# Edits to a minibinder against a DinB superfamily protein

The binder covers a mixed surface on a DinB superfamily protein from Planctomycetota: an exposed tryptophan-bearing loop, a neighbouring acidic stretch, and helices presenting histidines, aromatic rings and basic side chains. Nothing here has been assayed; all structures and effects on binding are model predictions.

Target sequence: MQPSALIEQYASGSNLLADALRDGEGIDIDAHPVPQAWSIREVVCHLADAEIIYADRIKRVLAEDNPTFFEADPNDFIPALHTAARPLDAELQLIAAVRTHMLPILRSLSLDDFQRYGQHSLAGQMSLETLLQRITDHIPHHLKFIRAKIDAS

Starting binder, 88 residues: MSKEERRIEQGKEIAEYLLEKVAEEVEAGGDPKEARKRWLEELLNEDMAPSALKEALKLVLAEDPDFKDVLTDEILEIIEEFFLYNSI

This is the structural model for those sequences.
């Protein structure tokens, strides 16, 4: 995908999430209908945590030479970060604000910048292009599960 | 409980759920292969930690090897995408 097209998909992601949660207003966002499946609140908290983590990784790939980033296992993060206390509107505001902050940075990049890379502790080498692709696809990926719950209600 | 112990217990709980749902449908007269496929698909429509799902699938295949018969290319692609995007 061309970098400019990828950046525009990145830009649209927070609106996609906000639209889905509006469409699902009234659903039990804390339900766990399957053992160990995430509730909608937990999914949204996971999305917000990932936004911060990926923004830091992208910034480090630009600012540092071959930085190391560490795995952030959601099986550790979700139970440790008190998702029940986190309001969805605050998480949505965070996601939108992080992407708004990142957009002028991303839009200023050269093609060579997208080939800069770092080292993920488990996945190995990851380019900026890969990091951006992954965080761009992250909301659409999880929206499949959120939309399925809304459609089944 | 250690992180590994928690992951194993999560996997056991998910595996028991899946196996029980299949057993209930077969007991009610359902086709065993279609029951395995349908409930695996239902499980994969849920969002969860990759490490917990991985343990669950290991346990399910150990307890009921006929689950291998429903690991179509489409199912494997869903699982691969799941692990790619649920890990950060």
């Amino acid at each position: 995908m061309q970098p400019s097209a990828l950046i525009e998909q990145y830009a649209s992601g927070s609106n996609l999430l906000a639209d889905a949660l509006r469409d699902g207003e009234g659903i039990d966002i804390d339900a766990h209908p399957v053992p160990q499946a995430w509730s909608i609140r937990e999914v949204v908290c996971h999305l917000a945590d990932a936004e911060i983590i990926y923004a830091d990784r992208i910034k480090r790939v630009l600012a540092e030479d071959n930085p190391t980033f560490f795995e952030a296992d959601p099986n550790d993060f979700i139970p440790a970060l008190h998702t029940a206390a986190r309001p969805l509107d605050a998480e949505l505001q965070l996601i939108a604000a992080v992407r708004t902050h990142m957009l002028p940075i991303l839009r200023s990049l050269s093609l060579d910048d997208f080939q800069r890379y770092g080292q993920h502790s488990l996945a190995g080498q990851m380019s900026l292009e890969t990091l951006l692709q992954r965080i761009t696809d992250h909301i659409p990926h999880h929206l499949k599960f959120i939309r399925a719950k809304i459609d089944a209600s | 409980m250690s992180k590994e112990e928690r992951r194993i217990e999560q996997g056991k709980e998910i595996a028991e759920y899946l196996l029980e749902k299949v057993a209930e449908e077969v007991e009610a007269g359902g086709d065993p292969k279609e029951a395995r496929k349908r409930w695996l698909e239902e499980l994969l429509n849920e969002d969860m930690a990759p490490s917990a799902l991985k343990e669950a699938l290991k346990l399910v295949l150990a307890e009921d090897p006929d689950f291998k018969d429903v690991l179509t290319d489409e199912i494997l692609e869903i699982i691969e995408e799941f692990f790619l995007y649920n890990s950060i």

Each variant is built on, and compared with, the best design so far. Edited positions always belong to the binder.

## Variant 1: E81D

Glu81, in helix 5, forms a salt bridge with target Lys144. The E81D mutation is predicted to leave affinity about the same and is not kept. The shorter aspartate only grazes target His141 and Lys144, suggesting that the bridge contributes little.

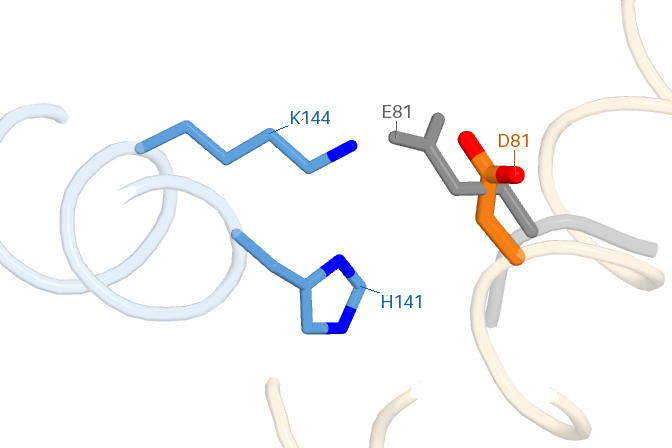
E81D beside target His141 and Lys144, with the old side chain gray, the new one orange and target residues blue. These views use one predicted model apiece and draw its polar contacts as dashes; the discussion ignores those that don't recur across predictions.

## Variant 2: S51K

Ser51, in helix 3, lies at the fringe of target Asp73 and Asn75. The modelled S51K interaction roughly matches the starting strength, and serine stays. Lysine forms salt bridges with target Glu71 and Asp73, but the cost of shedding water may cancel their benefit.

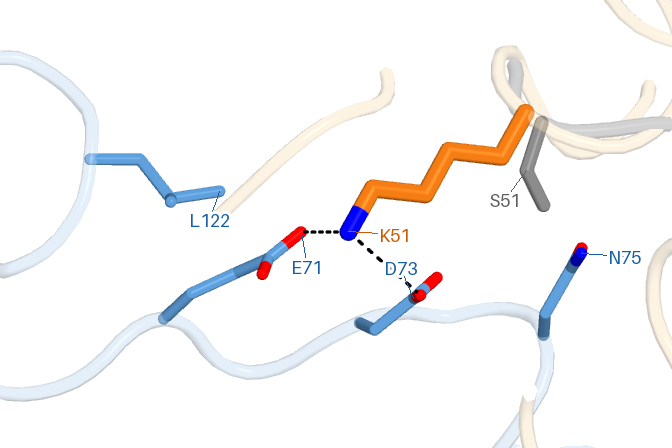
S51K with target Glu71, Asp73 and Asn75.

## Variant 3: E13H+M48V+A49M+S51K

Glu13, in helix 1, rests on target Pro35 and hydrogen-bonds to Gln36. Loop residues Met48 and Ala49 touch target Ala37 and Asn75, respectively, and Ser51 makes only glancing contact. Following these edits, predicted binding is greatly reduced, and the set is dropped.

His13 loses the hydrogen bond, Val48 keeps its contact, Met49 adds contacts with target Gln36 and Trp38, and Lys51 again forms its salt bridges. Since S51K alone is neutral, the other edits are likelier causes.

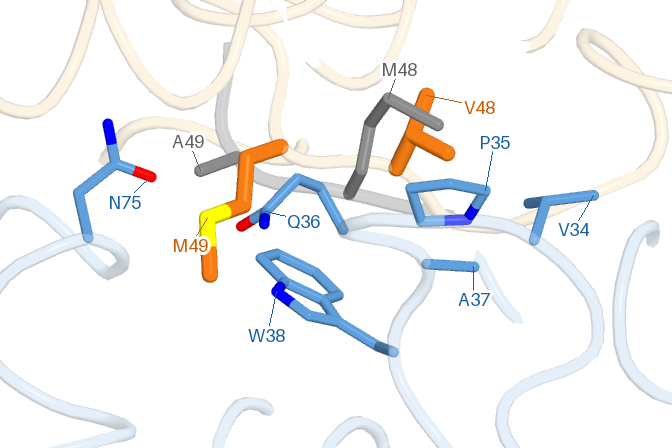
A49M and M48V with target Gln36, Ala37, Trp38 and Asn75.

## Variant 4: R7E+E9R+A49S+F82L

In helix 1, Arg7 skims target Asn75 and Glu9 has no steady partner. Ala49 sits against target Asn75, and Phe82, in helix 5, against Phe145. With these edits, predicted affinity rises, and all four are carried forward.

Ser49 and Leu82 keep the same partners, Arg9 has none, and binder Asn86 gains contact with target Trp38. Glu7 lies near target Asp73, a nominally repulsive pairing. The contacts do not clearly explain the gain.

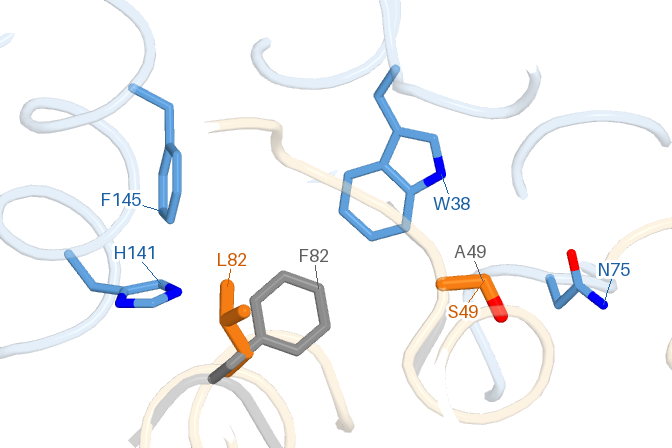
A49S and F82L with target Trp38, Asn75, His141 and Phe145.

## Variant 5: E7R+S49A+L82F+L84R

Three edits restore starting residues, replacing Glu7 near target Asp73, Ser49 on Asn75 and Leu82 on Phe145. The fourth replaces Leu84, which leans on target Arg134. Together they are a predicted setback for binding and are discarded.

Arg84 places a positive charge beside target Arg134, while binder Lys3 and Asn86 lose their contacts with target Asp73 and Trp38, respectively. Repulsion, the reversions or both could be responsible.

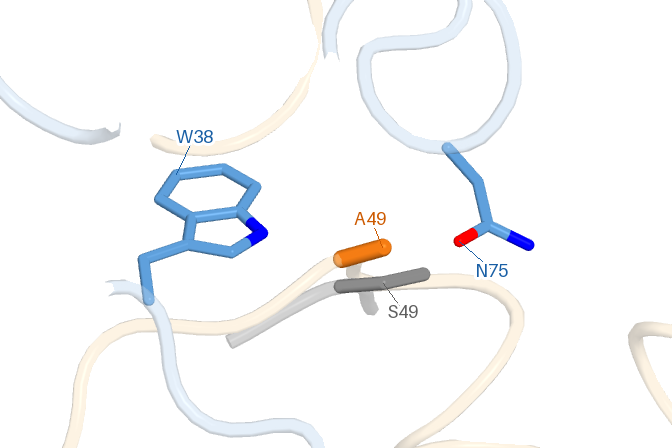
S49A with target Trp38 and Asn75.

## Variant 6: A52P

Ala52, near the start of helix 3, has no steady target contact. The A52P mutation boosts predicted affinity and joins the best design so far.

Pro52 nestles against target Asn75, and binder Ser49 now hydrogen-bonds to target Trp38 and Asn75. Proline restricts the backbone and is well tolerated in a helix's first turn, so it may hold the preceding loop in a favorable shape.

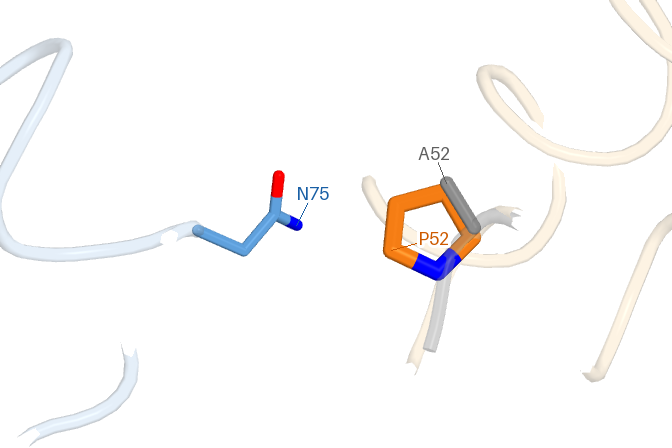
A52P with target Asn75.

## Variant 7: I88H

The terminal Ile88 fits against target His46, Ala50, Tyr54 and Ala72, and its backbone hydrogen-bonds to Arg57 and Ala72. The I88H interaction is computed to be about as strong, so isoleucine is retained. Histidine hydrogen-bonds to target His46, Tyr54 and His138, apparently making up for lost nonpolar packing.

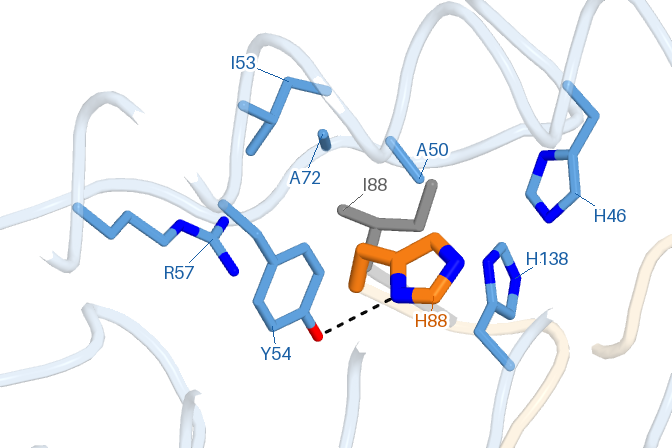
I88H with target His46, Ala50, Tyr54 and His138.

## Variant 8: E7N+E81L+Y85E+N86V

Glu7 neighbours target Asp73, and Glu81 pairs with Lys144. In helix 5, Tyr85 lies across target Arg134, Asp137 and His141, hydrogen-bonding to Asp137, while Asn86 touches Trp38 and hydrogen-bonds to His141. Following these edits, modelled binding is reduced, and none is kept.

Leu81 and Glu85 have no steady contacts, Asn7 and Val86 make only marginal ones, and Ser49 loses its hydrogen bonds. Disengagement of helix 5 is a plausible cause.

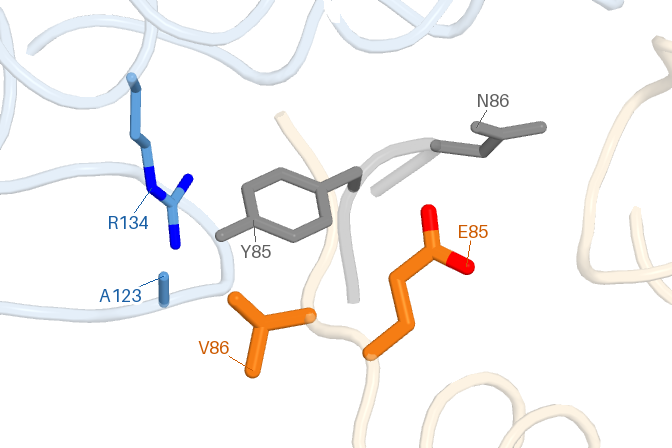
Y85E and N86V with target Ala123 and Arg134, the old binder overlaid on the new pose.

## Variant 9: Q10M+L43F+E46D+Y85D

Gln10, in helix 1, hydrogen-bonds to target Gln36 and Asn75. Leu43, in helix 2, brushes target Val34; the loop's Glu46 pairs with target Lys149; and Tyr85 bonds to target Asp137. With these edits, predicted affinity falls sharply, and the set is rejected. The model cannot place this binder reliably, so any explanation, including loss of the tyrosine ring, is speculative.

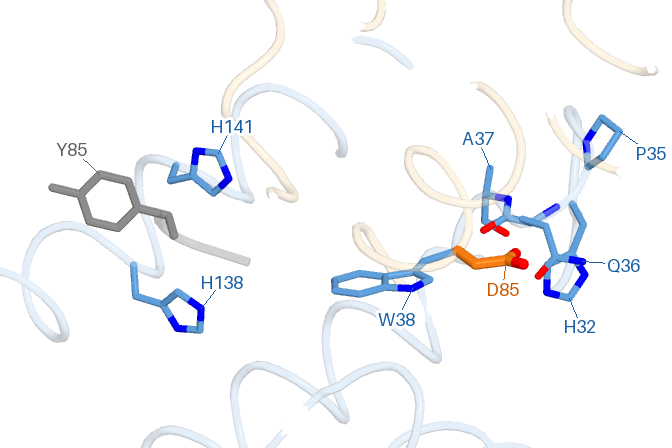
Y85D overlaid on the earlier pose, with target Trp38, His138 and His141.

## Variant 10: N86D

Asn86 contacts target Trp38 and hydrogen-bonds to His141. Introduced alone, N86D is a predicted setback for binding, and asparagine stays.

Asp86 merely grazes target Pro74, Tyr85 lets go of target Asp137, and Ser49 loses its bond to target Trp38. Aspartate is similar in size but charged and unable to donate a side-chain hydrogen bond, suggesting that the neutral amide helps seat this helix.

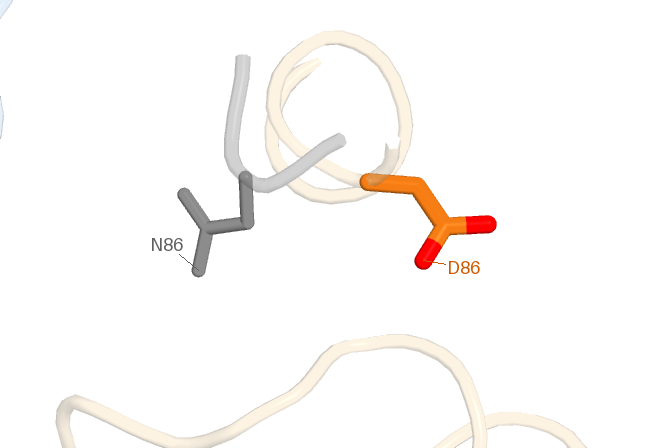
N86D with the old binder overlaid on the new pose and no target residue near enough to draw.

## Variant 11: Y17F+L43S+L44F+N86A

Tyr17, in helix 1, covers target Val34 and Pro35. Leu43 and Leu44, in helix 2, lightly touch target Val34 and Phe145, respectively, and Asn86 bonds to target His141. These mutations severely compromise predicted affinity and are dropped. No dependable pose emerges; losing the amide or disturbing the binder's own packing could contribute.

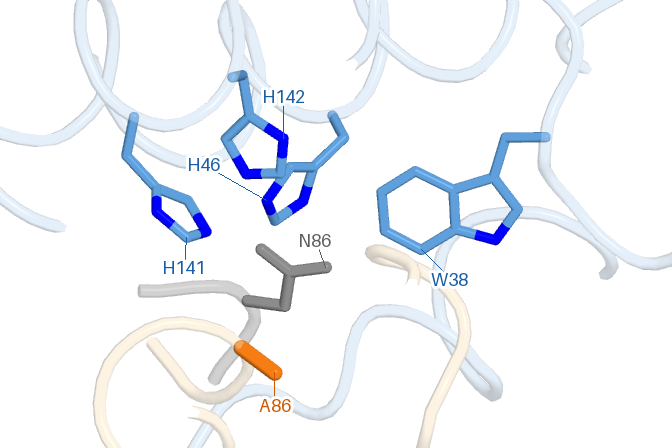
N86A with target Trp38, His141 and His142.

## Variant 12: R6V+Q10M+M48F+I88W

Arg6, in helix 1, forms a salt bridge with target Asp76 and bonds to the Asn75 backbone. Gln10 bonds to target Gln36 and Asn75, Met48 touches Ala37, and Ile88 occupies the pocket by Tyr54. The predicted interaction loses strength, and the edits are set aside.

Phe48 and Trp88 both reach more of the target, but Val6 has no steady contact and Met10 only packs. Lost polar bonds may outweigh the added packing, or the larger rings may fit poorly.

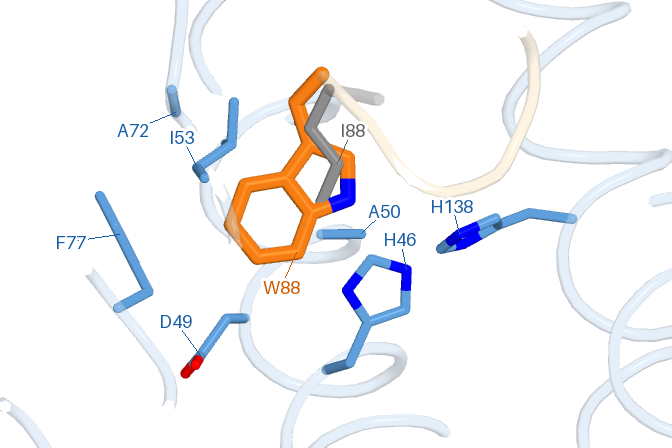
I88W with target His46, Asp49, Ile53, Ala72 and Phe77.

## Variant 13: E20K+N45S+E46H+E81D

Glu20, in helix 1, has no steady partner, and Asn45, in helix 2, skims target Phe145. Glu46 and Glu81 pair with target Lys149 and Lys144, respectively. Following these edits, computed binding is essentially unaltered, and they are not adopted.

Lys20 and Ser45 remain peripheral, and the binder's His46 lies on target Pro33, Val34 and Ala37. Both salt bridges disappear, suggesting that neither is essential.

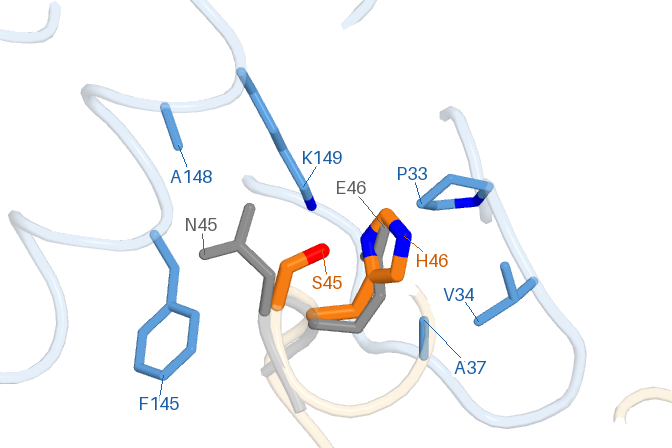
E46H and N45S with target Pro33, Val34, Ala37, Phe145 and Lys149.

## Variant 14: D47V+Y85S+N86Y+I88L

The loop's Asp47 lies against target Trp38, Val43 and Phe145 and hydrogen-bonds to His142. Tyr85 and Asn86 engage target His141, and Ile88 sits by Tyr54. With these edits, modelled affinity falls steeply, and all are discarded.

Val47 loses the bond to target His142, Ser85 gives up Arg134 and Asp137, and Tyr86 packs on His141 and His142 without hydrogen-bonding. Leu88 keeps similar packing but loses the backbone bond to target Arg57. These losses probably add up.

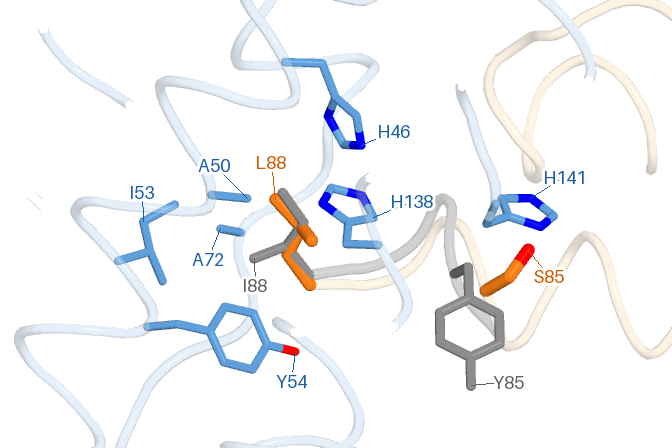
I88L and Y85S with target His46, Tyr54, His138 and His141.

## Variant 15: I14L+M48H+P52S+L82E

Ile14, in helix 1, rests on target Gln36, Met48 on Ala37 and Pro52 on Asn75, while Leu82 now only skims target His141 and Phe145. This combination is a predicted setback for binding and is not kept.

His48 and Glu82 contact target Ala37 and Phe145, respectively, but Ser52 has no steady partner, and Leu14 and Gln10 lose their contact and hydrogen bond, respectively, with target Gln36. Removing the proline is a plausible contributor, given variant 6.

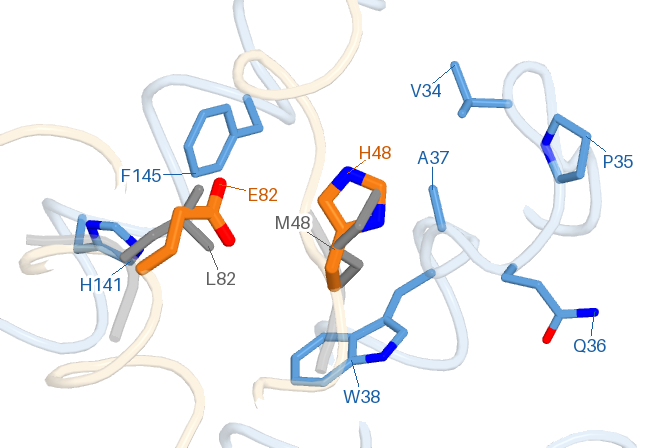
M48H and L82E with target Ala37, Trp38, His141 and Phe145.

## Variant 16: W39Q

Trp39, in helix 2, has no steady target contact. The W39Q mutation is predicted to spare affinity, and tryptophan stays. Glutamine also finds no partner, consistent with a position outside the interface.

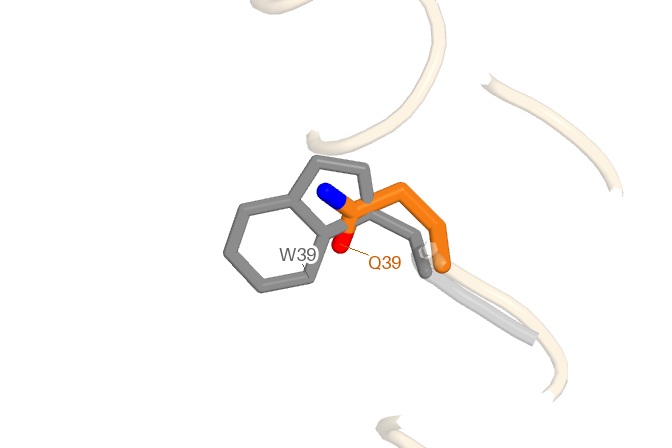
W39Q, with no target residue near enough to draw.

## Variant 17: E81D

In the best design so far, Glu81 touches target His141 and pairs with Lys144. The E81D interaction keeps roughly the same predicted strength, and glutamate is retained. Aspartate again falls short of the salt bridge, at little apparent cost.

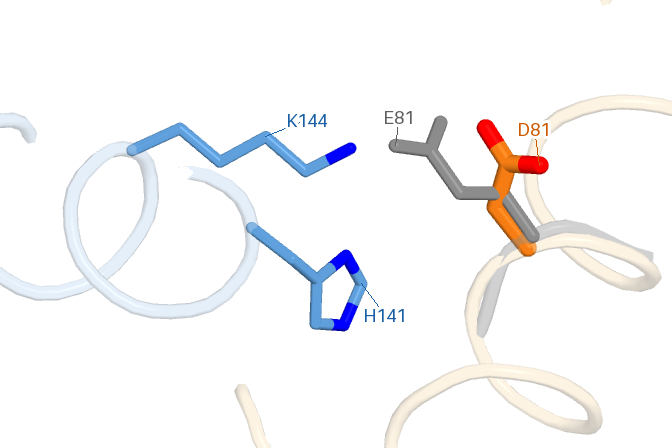
E81D with target His141 and Lys144.

## Final design

The best design overall is variant 6, carrying R7E+E9R+A49S+F82L+A52P. Its interface is confidently modelled, and it is predicted to bind far better than the starting design.

Final sequence: MSKEEREIRQGKEIAEYLLEKVAEEVEAGGDPKEARKRWLEELLNEDMSPSPLKEALKLVLAEDPDFKDVLTDEILEIIEELFLYNSI

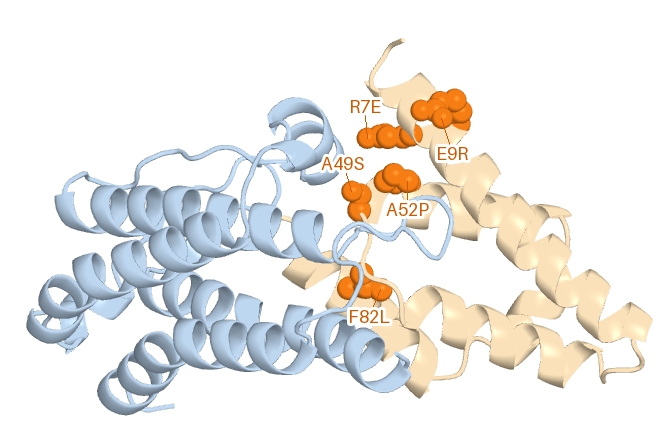
The final complex, with the target pale blue, the binder pale orange and changed side chains as orange spheres.

## What this target wants from a binder

The predictions favor proline at binder position 52, against target Asn75, and a neutral amide at 86, by target Trp38 and His141; single edits support both. The pocket by target Tyr54 accepts isoleucine or histidine at 88.

Evidence from combined edits is less specific. It favors a small hydrogen-bonding residue at 49, tyrosine at 85 across target Arg134, Asp137 and His141, and aspartate at 47 by target His142. Along helix 1, it favors polar Arg6, Gln10 and Glu13, with Ile14 and Tyr17 supplying packing, against the target segments around Gln36 and Asn75.

The predictions argue against aspartate at 86 and, more tentatively, against a positive charge at 84 or trading hydrogen bonds for bulk. Salt bridges from binder positions 46, 51 and 81 appear to offer little.